Scientist: The target is a cupin type-2 domain-containing protein from leotiomyceta.

Target sequence: MACQGKLSHPKRFITTTDDNGKAILDRSIPAEAPFYVLSDGEVNFAQCYVTSGFPTQLNDGADLKVYSDYLKSPPGLTVSNGTVLRYVDMPPSSTCAMHITTSLDYGVVLEGEVDLLLDSGEEQRMKRGDICIQRATMHAWRNNSETEWARMLYILQPVQPLIQNGKEVKENLGTMEGVRSST

Starting binder: QSLRDLSPEGILEAREAKRYYADKLREALARGSDGAEYDYWFEEFLKKKEEFFEKYGKPLNWFVI

Colleague: Every structure and change in binding discussed here is computed, not measured.

Scientist: The first trial edits the binder with I11→R and R26→L. I11 grazes target E42. R26 lies against target M98 and L117, pairs with E123 and hydrogen-bonds to the nearby backbone. What happens?

Colleague: Predicted affinity decreases. R11 finds no lasting partner, and L26 keeps only target M98 and L117. Losing arginine's reach and polar bonds may be the cost.

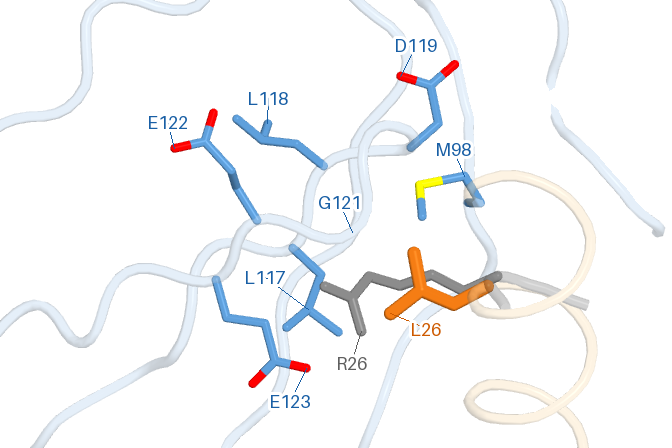
R26→L near target M98, L117 and E123, with the old side chain gray, the new orange and target residues blue. Throughout, dashed lines are the polar contacts of just the one model drawn; the discussion ignores those that don't recur across predictions.

Scientist: What about A22→D with F42→L? A22 brushes target T95 and C96, and F42 rests on target T175.

Colleague: The pair is predicted to be very damaging, and the binder cannot be placed reliably. Aspartate may put a charge where there is little room.

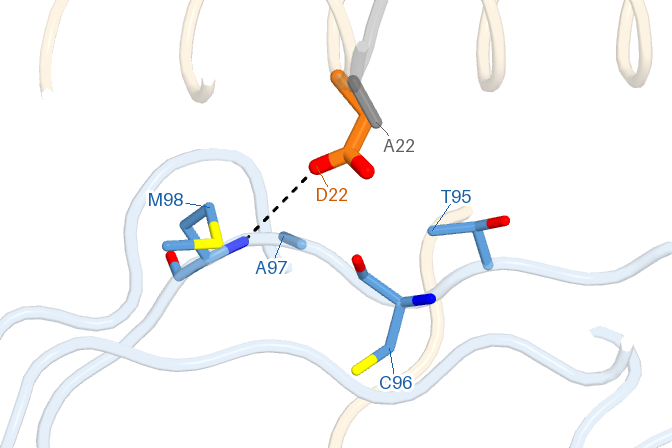
A22→D beside target T95, C96 and A97.

Scientist: And L3→I, A22→G, R26→K and V64→I? Besides the contacts of A22 and R26, this involves L3 against target E42, and V64 against target L77, H99 and M176.

Colleague: Predicted affinity decreases sharply, leaving no trustworthy structure. Glycine may loosen the first helix, and lysine offers fewer hydrogen bonds than arginine, but neither effect is isolated.

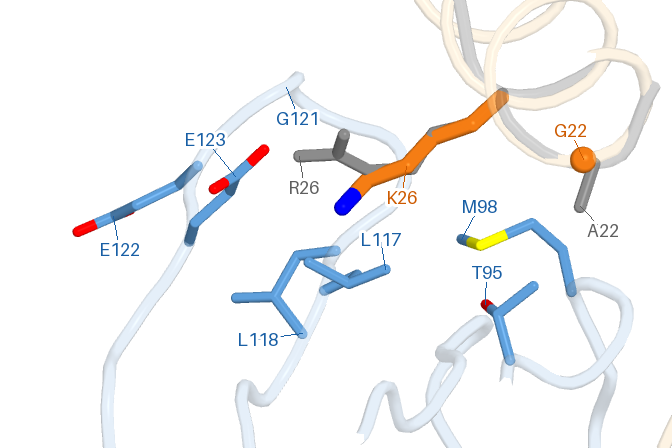
R26→K and A22→G laid onto the earlier pose, near target T95, M98 and E123.

Scientist: Next come Q1→S, R19→S, W62→S and I65→Q. On the target, Q1 skims G41, R19 meets T95, W62 covers C96 and A97, and I65 contacts V88 and W141.

Colleague: These are predicted to impair binding severely. The placement is uncertain, but polar replacements plausibly weaken the hydrophobic grip of the binder's tail.

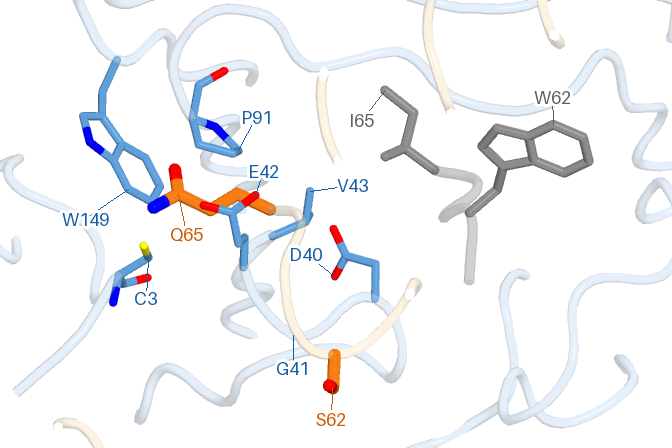
I65→Q and W62→S laid onto the earlier pose, with target D40, V43 and W149.

Scientist: How do R15→K and I65→L fare? R15 forms a salt bridge with target E42 and bonds to the P92 backbone, while I65 sits against target V88 and W141.

Colleague: Predicted affinity decreases, and no dependable pose emerges. Charge and hydrophobicity are preserved, so shape probably matters at one or both positions.

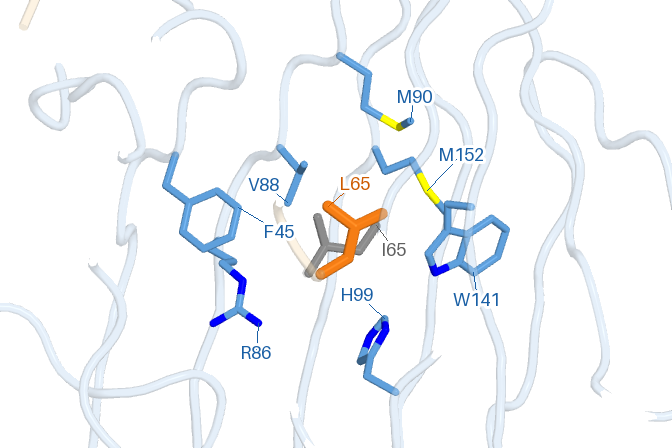
I65→L among target F45, V88 and W141.

Scientist: What of Q1→H and V64→M? Q1 is just within reach of target G41, and V64 lies among target L77, H99 and M176.

Colleague: They are predicted to be tolerated, with no real gain, so the starting binder remains the working design. H1 meets target S39, while M64 trades target M176 for L173, perhaps an even exchange.

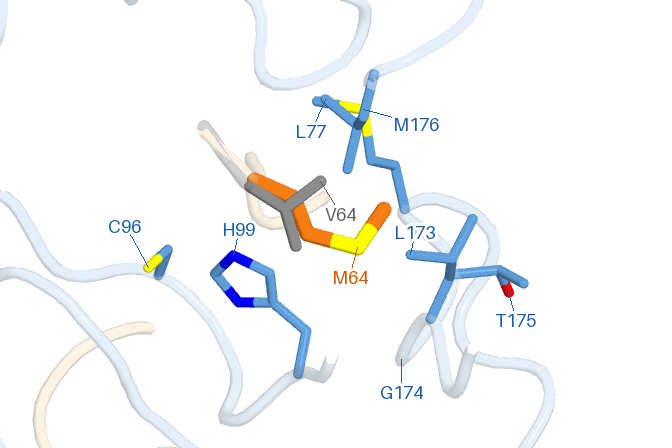
V64→M near target L77, H99 and L173.

Scientist: And L25→M with W62→F? L25 has no consistent partner, and W62 leans on target C96 and A97.

Colleague: Predicted affinity increases, and both edits enter the working design. M25 brushes target T175, F62 retains target A97, and binder R26 loses some bonds to the target backbone. These contacts don't explain the gain.

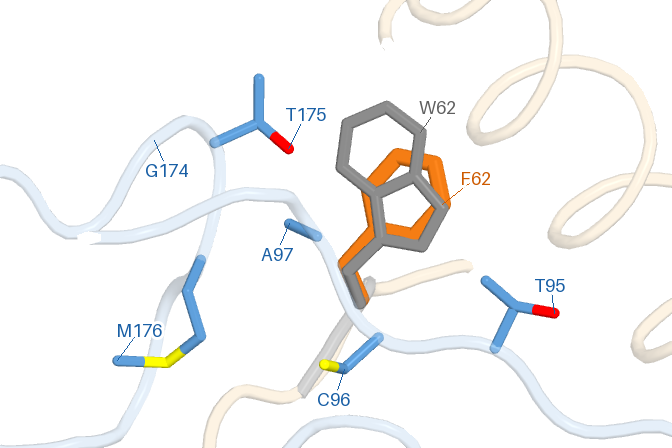
W62→F beside target C96 and A97.

Scientist: Take R4→F, A22→L, F42→Q and N61→K. R4 is free, A22 grazes target T95 and C96, F42 meets target T175, and N61 bonds to the backbone of target S39.

Colleague: The set is predicted to be highly damaging. F4 stays free, L22 presses on target T95 through A97, and Q42 only skims target G178. K61 touches target S39 and D40 without the hydrogen bond. That loss, or crowding by L22, could contribute.

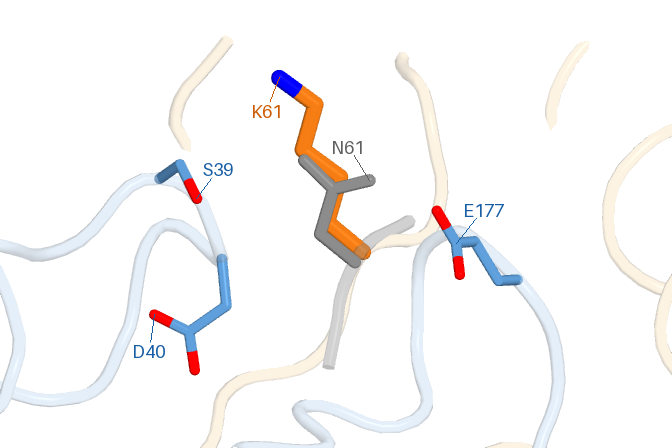
N61→K near target S39 and D40.

Scientist: What about R15→L and L29→E? R15 pairs with target E42, and L29 lies against target M98, D119 and M138.

Colleague: Predicted affinity decreases steeply, with no credible placement. Leucine cannot form the salt bridge, and glutamate may repel target D119.

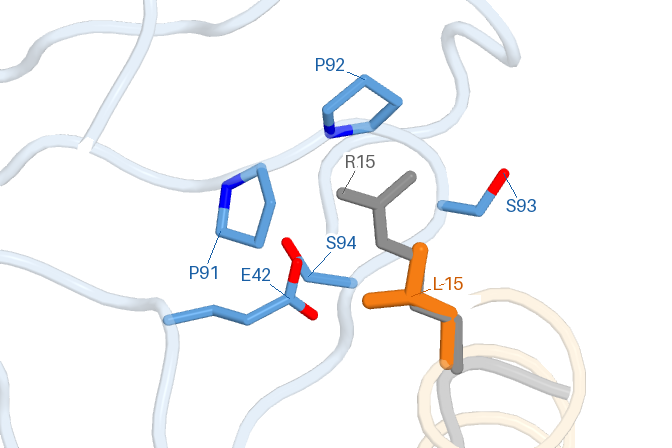
R15→L laid onto the earlier pose, near target E42 and P92.

Scientist: Then E16→R and R26→W? E16 has no stable target contact. R26 touches target M98 and L117 and pairs with E123, close to the positive R142.

Colleague: This is predicted to improve binding and becomes the working design. R16 remains unengaged, while W26 spans target M98, L117, G121 and E123 and bonds to the L118 backbone. Its broad, neutral ring probably fills this patch without repelling target R142, though the edits aren't separated.

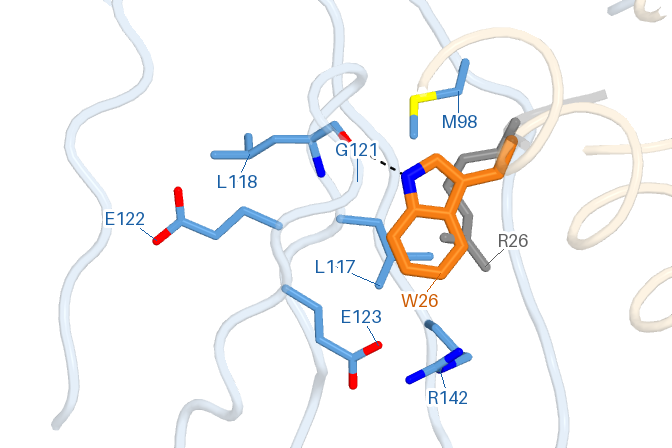
R26→W among target M98, L117, E123 and R142.

Scientist: Consider L3→H, I11→H, A22→N and N61→D. On the target, L3 holds G41 and E42, I11 brushes E42, A22 meets T95, and N61 bonds to S39.

Colleague: Together they are predicted to impair binding greatly. H11 and N22 gain hydrogen bonds to target E42 and C96, but those to target G41 and S39 disappear. D61 also sits against target D40, where like charges may clash.

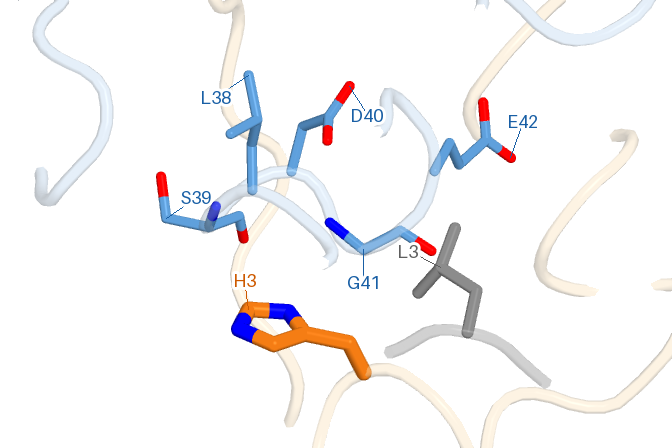
L3→H beside target G41 and E42.

Scientist: And R19→E with V64→M? R19 now lies against target R142 and bonds to N144, while V64 still touches target L77, H99 and M176.

Colleague: Predicted affinity decreases. E19 loses touch with the target despite being opposite in charge to R142, and M64 adds target L173. Since M64 appears tolerated in an earlier pairing, losing R19 is the likelier cause.

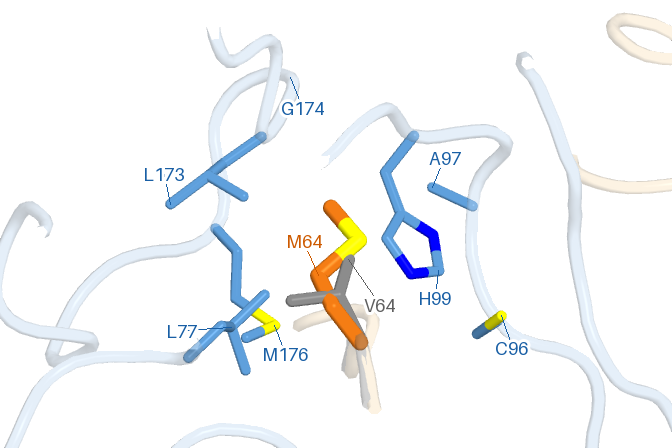
V64→M among target L77, H99, L173 and M176.

Scientist: What follows from W26→I and I65→K? W26 covers the patch around target M98 and L117, and I65 nestles against target F45, V88 and W141.

Colleague: A large decrease in predicted affinity. I26 keeps only target M98. K65 forms a salt bridge with target D105 and bonds to H139, which may not repay the cost of burying a charge and losing hydrophobic contact.

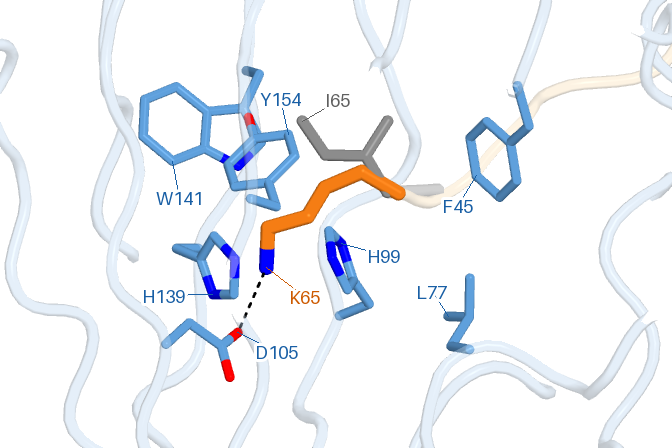
I65→K near target D105, H139 and W141.

Scientist: How about L3→Q and W26→V? L3 contacts target G41 and E42, and W26 covers that same patch.

Colleague: They are predicted to be strongly damaging. The binder shifts, Q3 comes away, and V26 reaches only target M98. Valine is probably too small to stand in for the ring.

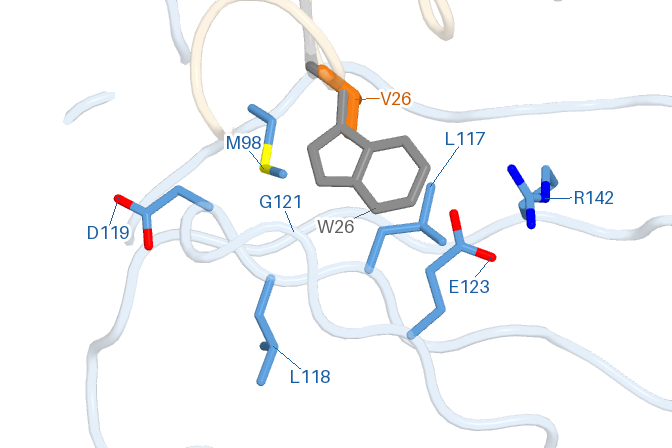
W26→V near target M98, L117 and E123.

Scientist: And R15→K with K18→P? R15 and K18 form salt bridges with target E42 and D40, respectively.

Colleague: Predicted affinity decreases substantially. K15 pairs with both acids, but P18 loses contact, the binder moves, and its L3 leaves target G41 and E42. Proline likely distorts the first helix.

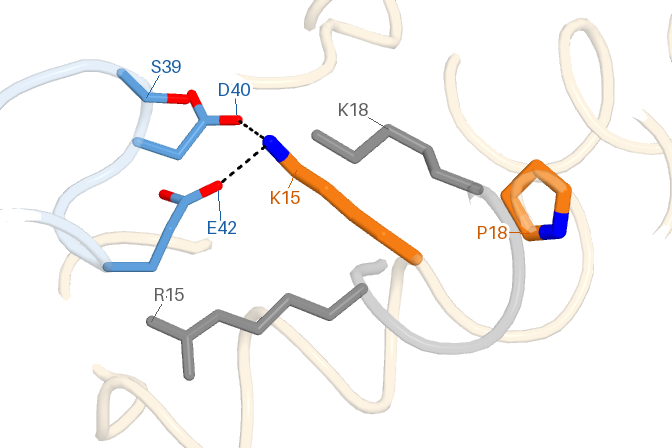
R15→K and K18→P near target D40 and E42, with the old binder laid onto the new pose.

Scientist: What about Q1→N, S7→A, K48→R and F63→A? Q1 grazes target G41, while S7 and K48 have no regular partners. F63 contacts target D40, V43, M90 and S94 through C96, and its backbone bonds to A97.

Colleague: The combination is predicted to be advantageous and joins the working design. N1 still grazes target G41, and A7 and R48 stay free. A63 keeps target D40, V43 and the backbone bond, while binder I65 gains target M90 and C96. Removing the ring may let I65 settle in, although no single edit can take the credit.

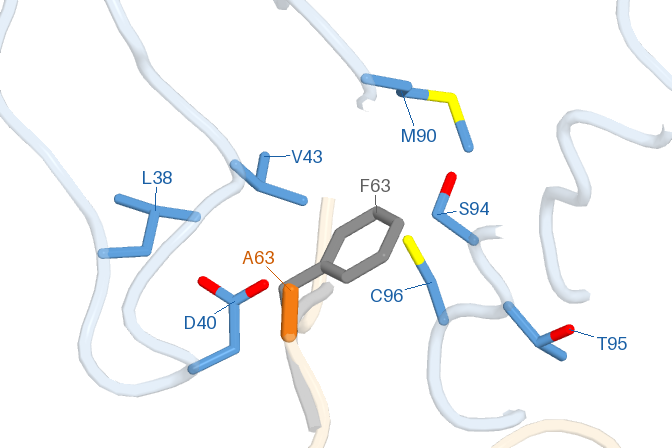
F63→A among target D40, V43, M90 and C96.

Scientist: Which design is best overall?

Colleague: That one, with predicted affinity far above the start. It carries Q1→N, S7→A, E16→R, L25→M, R26→W, K48→R, W62→F and F63→A.

Final binder: NSLRDLAPEGILEARRAKRYYADKMWEALARGSDGAEYDYWFEEFLKRKEEFFEKYGKPLNFAVI

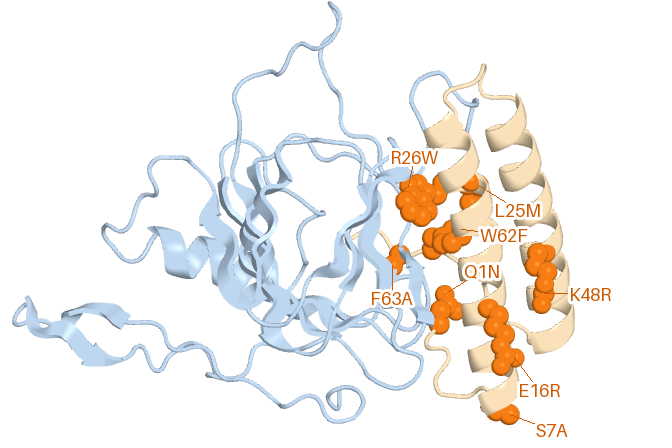
The final complex, with the target pale blue, the binder pale orange and side chains that differ from the start as orange spheres.

Scientist: So what does this target want from a binder?

Colleague: Along the binder's first helix, the predictions favor positive R15 and K18 facing target E42 and D40, R19 reaching target N144, and a small alanine at 22. They also favor a broad W26 and a hydrophobic L29 around target M98.

In the binder's loops, they favor L3 against target G41 and E42, N61 bonding to target S39, and a nonpolar tail. That means aromatic F62, a residue at 63 that can be as small as alanine, valine or possibly methionine at 64, and I65 against target V88, M90 and W141.

They disfavor proline in the first helix, smaller aliphatic residues at 26, acids facing target D40 or D119, and polar residues at 65. Because the edits come in groups, each of these preferences remains an inference.